# Swapping side chains on a minibinder for UPF0235 protein C4571_02780

The target is UPF0235 protein C4571_02780, from Candidatus Parcubacteria bacterium.

Target sequence: MKIFVKVKPRSKKDGVLKIDTAHFEVRTTSPSREGRANASVIEALARRLGVPKSKIEIIAGSKSRQKVFEILE

Starting binder: SNMSLNEMIDELIEILMDIIFELLEEEGEETKEVIEYRNLVGHFADVFAKSDDEEAKREILRDLVRILRRNMDRLPKEKRDMVRYVARQLQ

A model of the two together, with the target as the first chain:
């Protein structure tokens, strides 16, 4: 299953907003170093979706605020 | 600038996803257009993740340019310039 994520770095609070079944907005307090941002986003999605981090794989947008993830079964 | 094919794909996917999220915000729901563009982004991401083939990457870029040219009126100048830049690299 693919999900499409808009990342908002340098936010006042961490948060995940579900827009619909496929589209999410992730707010992070992180100052947007690409590697750390991806790990923080994956962790936030894992908590929001109730899935292990190991089931969430980035497939596009690793250096972008617009990311595509695959949720592995 | 000497952007790699991978960097160009990342930039154009970002622009198309900006359009997707803008349309969602405007409509308040998942329209036929949003579903179409989301499915195309998913397809391009799959091919991009599975292939190191330069021609496959160029085909992704050609398709992205084609879609983004239909949506230039939604883009700020810097994003329009990026689309034009990538289009020139594919000639």
């Amino acid at each position: 299953m693919k999900i499409f994520v808009k990342v908002k770095p340098r936010s006042k609070k961490d948060g995940v907003l579900k827009i619909d079944t496929a589209h999410f907005e992730v707010r992070t307090t992180s100052p947007s170093r690409e590697g750390r941002a991806n790990a923080s986003v994956i962790e936030a999605l894992a908590r929001r979706l109730g899935v292990p981090k190991s089931k969430i794989e980035i497939i596009a947008g690793s250096k972008s605020r617009q990311k595509v993830f695959e949720i592995l079964e | 600038s000497n952007m790699s094919l991978n960097e160009m794909i990342d930039e154009l996917i970002e622009i198309l996803m900006d359009i997707i999220f803008e349309l969602l915000e405007e409509e308040g729901e998942e329209t036929k257009e949003v579903i179409e563009y989301r499915n195309l982004v998913g397809h391009f991401a799959d091919v991009f993740a599975k292939s190191d083939d330069e021609e496959a990457k160029r085909e992704i870029l050609r398709d992205l340019v084609r879609i983004l040219r239909r949506n230039m009126d939604r883009l700020p100048k810097e994003k329009r310039d990026m689309v034009r830049y990538v289009a020139r690299q594919l000639q």

Every structure and binding effect described here was computed, and none was measured.

## Helix 1 and the loop after it

The predicted effect of I13L/E30D was weaker binding than the starting design, our first baseline. Binder position 13 only grazed the target's A60 with either side chain. Shortening E30 removed a like-charge encounter with the target's D20, which ought to be welcome, so the contacts did not explain the loss. The pair was dropped, as were all later swaps unless they are said to join the baseline.

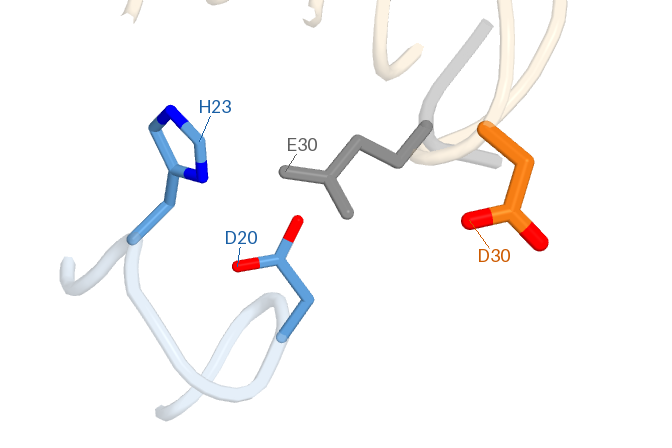
E30D near the target's D20 and H23, with the old side chain in gray, the new one in orange and target residues in blue. These views use one predicted model apiece and draw its polar contacts as dashes; some don't hold up in repeat predictions, and the text doesn't count them.

Under M17F/L24I, predicted affinity fell sharply, and the binder could not be placed with confidence. M17 had rested against the target's F4, Q66, K67 and V68, and L24 against the target's H23. A rigid ring may fit poorly where a flexible methionine lay, though either swap could have been responsible.

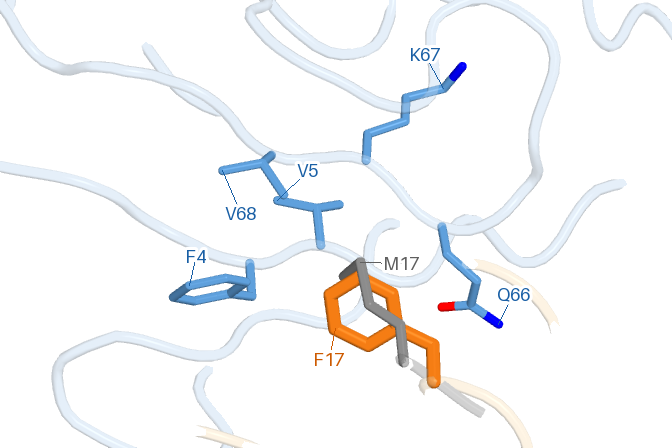
M17F beside the target's F4, Q66, K67 and V68.

## Helix 2 near the target's K2

G42F/D46M greatly weakened predicted binding, leaving no reliable model of the complex. The binder's G42 had sat just within reach of the target's K2 and F4, perhaps with little room for a ring. Methionine also could not replace the salt bridge from D46 to that same K2.

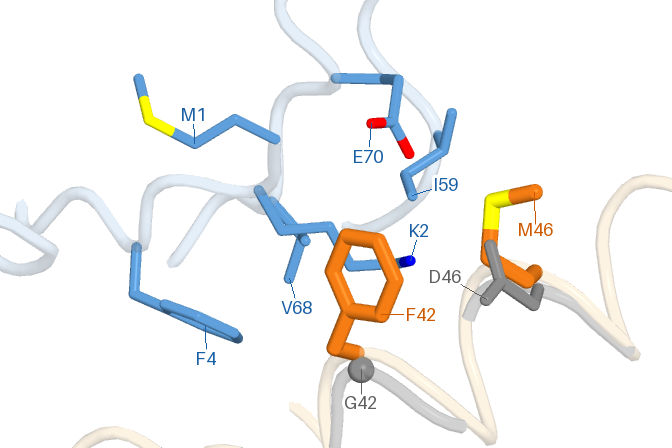
G42F/D46M overlaid on the earlier design's pose, near the target's K2, F4 and E70.

Introduced alone, D46Y was a predicted setback for binding. Tyrosine still leaned on the target's K2 and avoided the like charge of its E70, but the salt bridge was gone. Pairing with the lysine was apparently worth more than escaping that repulsion.

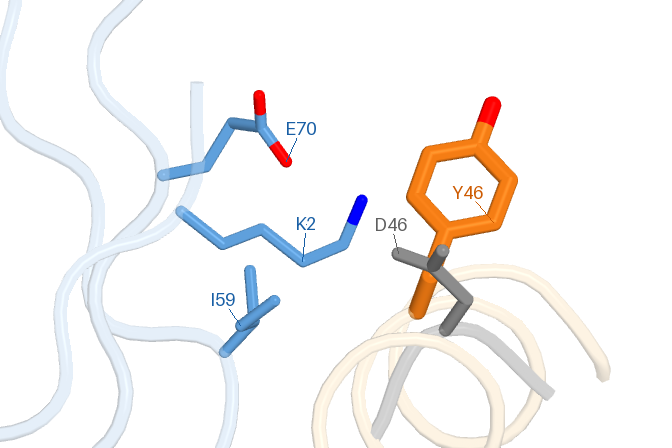
D46Y with the target's K2, I59 and E70.

## Around the target's F4 and H23

For D10G/F21I, the computed verdict was strongly unfavorable, with no trustworthy binding arrangement. The binder's F21 had spread across the target's F4, V5, K6, I19, H23 and Q66, a surface that isoleucine would struggle to cover. D10 had only brushed the target's G61, but glycine can destabilize a helix, so both swaps were suspects.

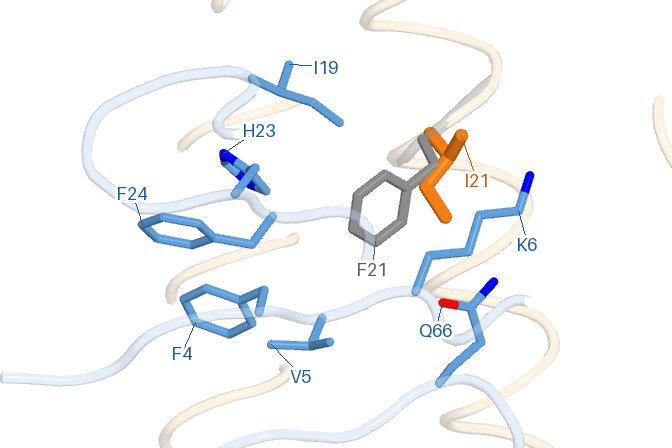
F21I overlaid on the earlier design's pose, among the target's F4, V5, K6, I19 and H23.

V34I was predicted to make binding neither stronger nor weaker. The binder's valine had made marginal contact with the target's H23, and isoleucine made none that persisted. This position seemed peripheral, and the baseline kept its valine.

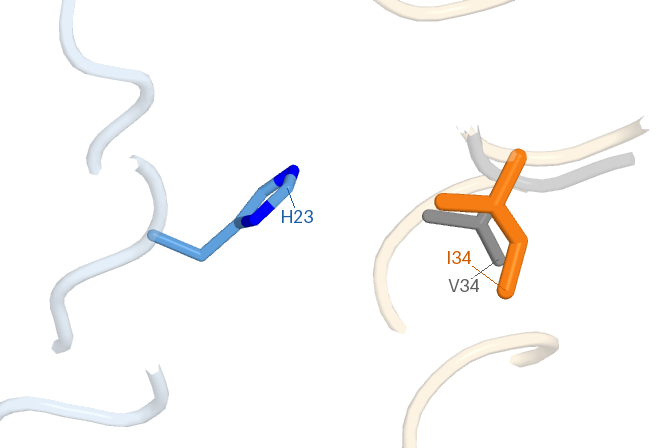
V34I near the target's H23.

Under M17H, modelled affinity dropped steeply, and the complex became too uncertain to read. This variant isolated binder position 17. Histidine is more polar and less pliable than methionine, and probably could not settle against the target's F4 and V68 or the nonpolar stretches of its Q66 and K67.

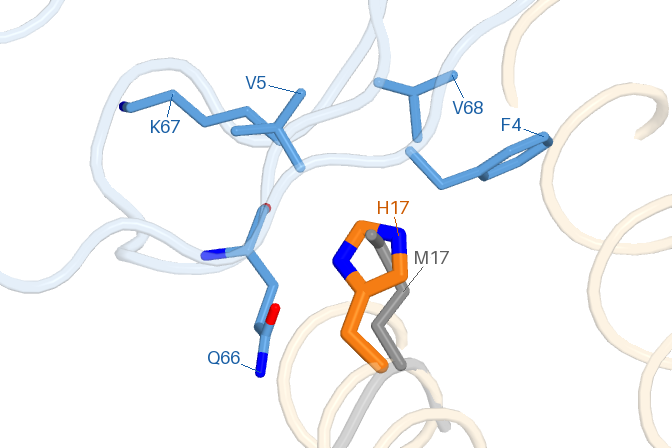
M17H overlaid on the earlier design's pose, against the target's F4, Q66, K67 and V68.

E30D/V41L weakened binding in the prediction. Leucine kept the binder's contact at position 41 with the target's F4, but F21 lost that same partner and M17 lost the target's V68, hinting that the extra bulk displaced its neighbors. D30 escaped the charge of the target's D20, only for the binder's E29 to approach it. Neither swap was tested alone.

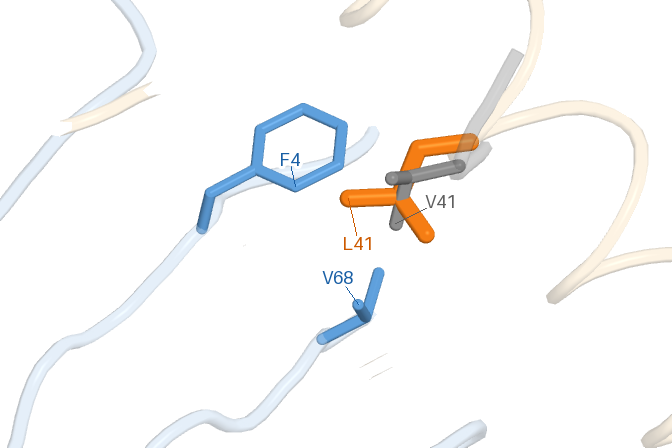
V41L beside the target's F4 and V68.

## The target's edge from I59 to S64

Introduced together, F48K/S51T were a predicted improvement for binding, and both joined the baseline. The binder's F48 had hardly reached the target's I59, whereas K48 hydrogen-bonded to its backbone. An exposed strand backbone offers carbonyl oxygens that a lysine can use and a phenylalanine cannot. The binder's D10 also gained a hydrogen bond to the backbone of the target's G61. Position 51 had no lasting target contact before or after, making K48 the likelier contributor, though the swaps were not separated.

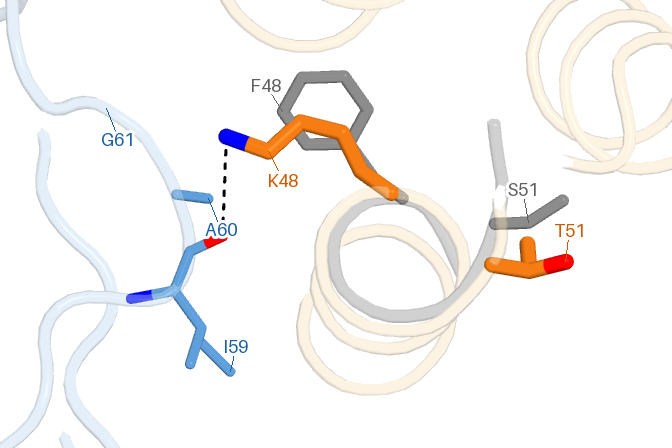
F48K/S51T near the target's I59, A60 and G61.

The computed call on E14S was favorable, and it too entered the baseline. The binder's glutamate had hydrogen-bonded to the target's S64 while pressing against S64 and Q66. Serine kept the hydrogen bond with much less bulk, suggesting that this spot suits a small polar group.

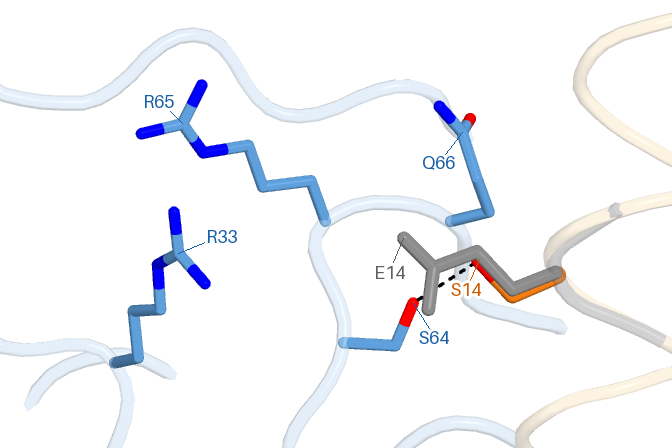
E14S beside the target's S64, R65 and Q66.

The expected effect of I13A/A49Q was much weaker binding. Alanine gave up the light contacts of binder I13 with the target's A60 and V68, while Q49 still lay against the target's I59. Elsewhere, binder K48 lost its backbone hydrogen bond, and M17 and A45 parted from the target's K67 and V68, respectively. A gap on one helix, added bulk on the other, or both may have shifted the fit.

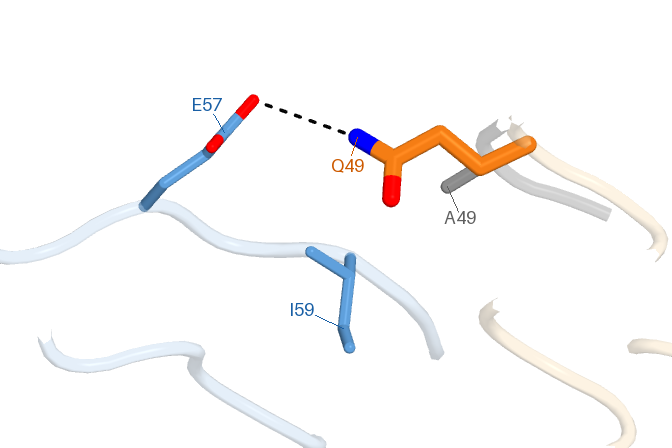
A49Q next to the target's E57 and I59.

Under D10F/D46Y, predicted affinity plunged, and no convincing complex emerged. The new side chains could supply neither the hydrogen bond from binder D10 to the target's G61 backbone nor the salt bridge from D46 to the target's K2. D46Y alone had cost less on an earlier baseline, so D10F probably added to the damage.

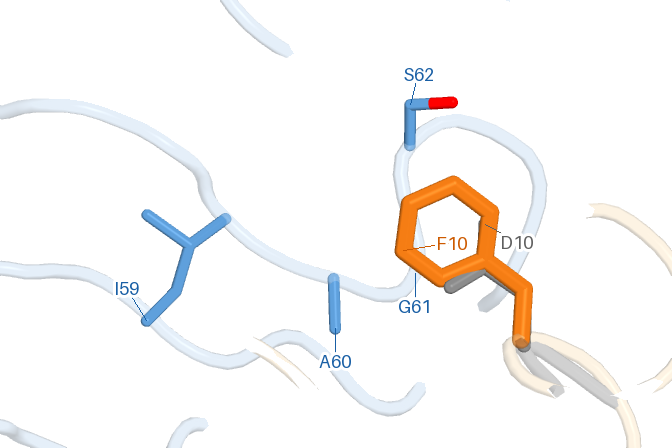
D10F overlaid on the earlier design's pose, near the target's A60, G61 and S62.

D10S/M17S severely weakened modelled binding and left the binder's placement unresolved. Serine at 10 may have been too short to reach the target's G61 backbone. At 17 it offered little to cover the target's F4 and V68, consistent with the earlier losses when this methionine was replaced.

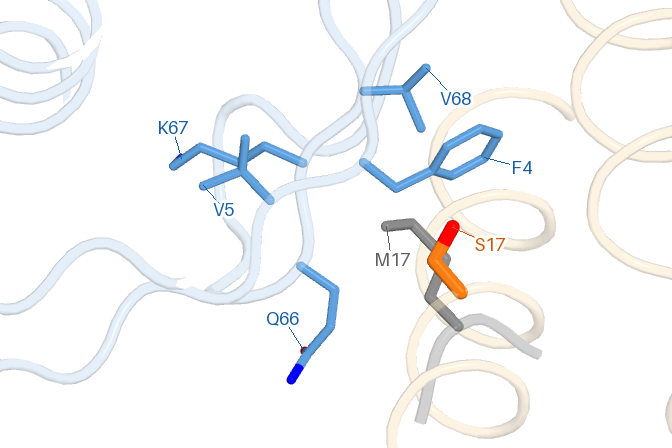
M17S facing the target's F4, Q66, K67 and V68.

Made in this baseline, D18N/A45F was a major predicted setback, with no dependable docking geometry. The binder's D18 had hydrogen-bonded to the target's Q66, and A45 had nestled against the target's I59 and V68. Asparagine is about the size of aspartate, whereas a ring in place of a methyl group could plausibly force the surfaces apart.

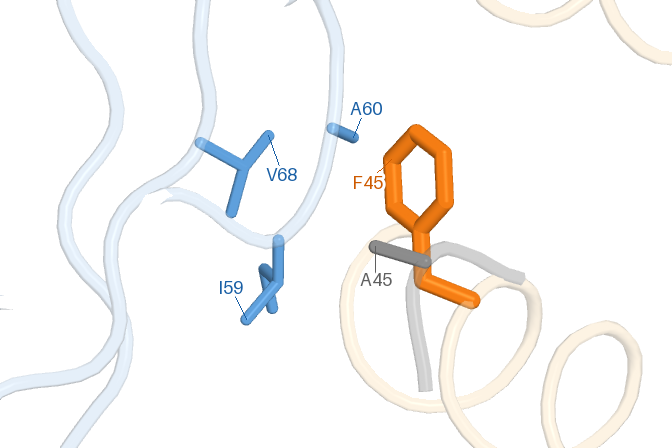
A45F against the target's I59, A60 and V68.

## Along helix 1 and across to helix 2

L24S drew a strongly unfavorable prediction. The binder's leucine had covered the target's H23, while serine merely skimmed the target's D20. The binder's E29 and R38 moved in on D20, R38 forming a salt bridge, but M17 lost the target's K67 and V68, and F21 lost the target's V5. The leucine seemed to help seat the whole helix, and a new charge pair did not compensate.

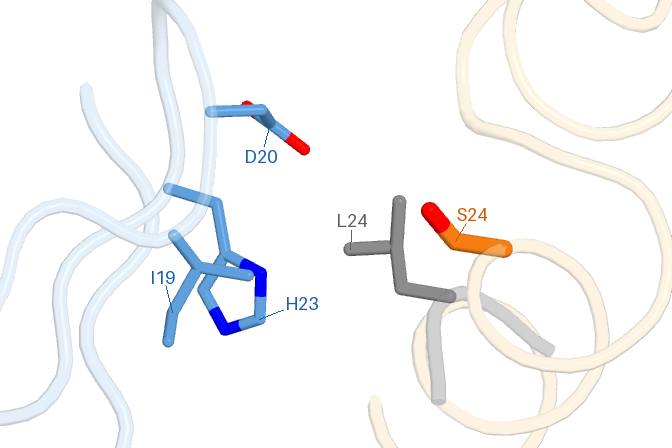
L24S near the target's I19, D20 and H23.

The predicted effect of D18N/I60A was stronger binding, and both swaps joined the baseline. N18 traded the aspartate's hydrogen bond to the target's Q66 for a faint touch, and binder position 60, in helix 3, had no sustained target contact either way. These contacts did not account for the gain. Still, tolerance of N18 here pointed to A45F as the probable trouble in the earlier pairing.

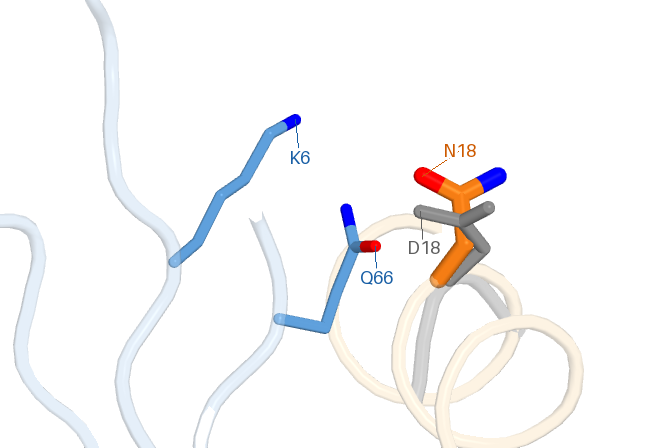
D18N near the target's K6 and Q66.

Under S14L, predicted affinity went down a long way. The binder's serine, by now hydrogen-bonded to both S64 and Q66 of the target, gave way to a leucine that could only lean on them. Binder F21, A45 and A49 lost the target's F4, V68 and I59, respectively, despite new contacts elsewhere, including a salt bridge from binder E25 to target K6. Together with the glutamate result, this suggested that position 14 needs to be both small and polar.

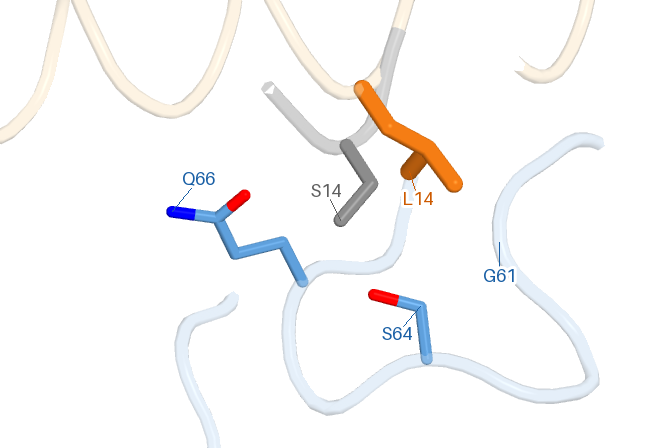
S14L among the target's G61, S64 and Q66.

F21M/R38L weakened computed binding drastically, and the complex could no longer be modelled reliably. Binder F21 and R38 had both lain against the target's F4 and H23, with F21 also reaching V5, K6 and I19. Losing the broad ring or the long arginine could have undone that cluster, and this variant could not distinguish between them.

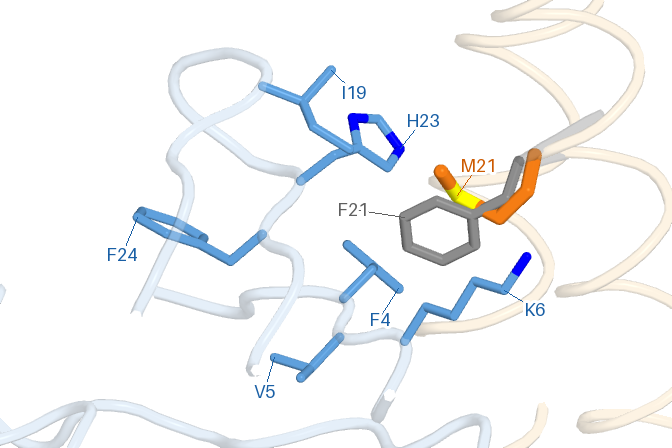
F21M overlaid on the earlier design's pose, among the target's F4, V5, K6, I19 and H23.

Introduced as a pair, D10E/A49E were a predicted setback for binding. Binder E10 kept the hydrogen bond to the target's G61 backbone and added contact with the neighboring A60, while E49 stayed against the target's I59. Binder R38 and K48 gained contacts too, but S14 lost its hydrogen bond to the target's Q66 and A45 lost the target's V68. The longer side chains may have nudged the helices out of their preferred position.

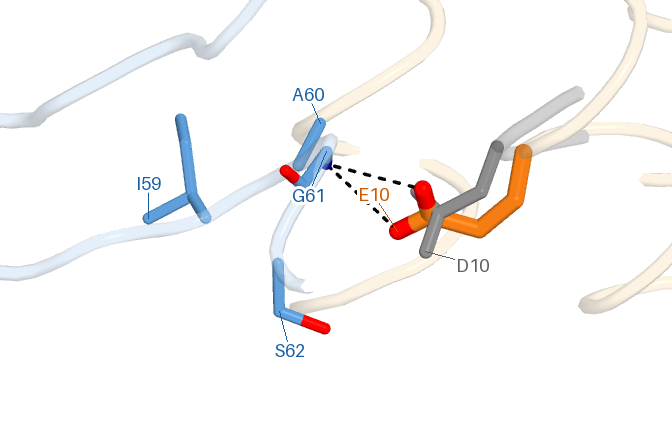
D10E beside the target's I59, A60, G61 and S62.

## What the target wants from a binder

The best design carried E14S/D18N/F48K/S51T/I60A. It was predicted to bind far better than the start, with a confidently modelled interface.

Final binder: SNMSLNEMIDELISILMNIIFELLEEEGEETKEVIEYRNLVGHFADVKAKTDDEEAKREALRDLVRILRRNMDRLPKEKRDMVRYVARQLQ

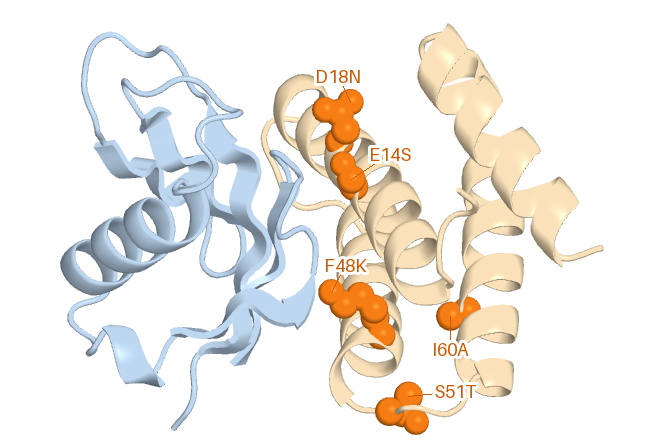
The final complex, with the target in pale blue, the binder in pale orange and the side chains that differ from the start as orange spheres.

The predictions favor a largely nonpolar center over the target's strands: flexible M17 against the target's F4 and V68, aromatic F21 spanning the target's F4 to H23 patch, and L24 on that same H23. Binder R38 and V41 flank the target's F4, while small alanines at 45 and 49 meet its I59. The evidence is most direct for M17 and L24, since the others changed only in pairs.

Around that center, the models prefer polar side chains of the right reach. A serine at binder position 14 bonds to the target's S64 and Q66, and it was the only swap to bring a predicted gain on its own. Binder D10 and K48 engage the target's backbone at G61 and I59, and an acid at 46 pairs with the target's K2.

The predictions argue against polar replacements at binder positions 17 and 24, a large nonpolar residue at 14, and giving up the charge at 46. More tentatively, they discourage removing the ring at 21 or adding bulk at 41, 42, 45 and 49. Where a variant gained peripheral contacts but loosened the central ones, predicted binding suffered.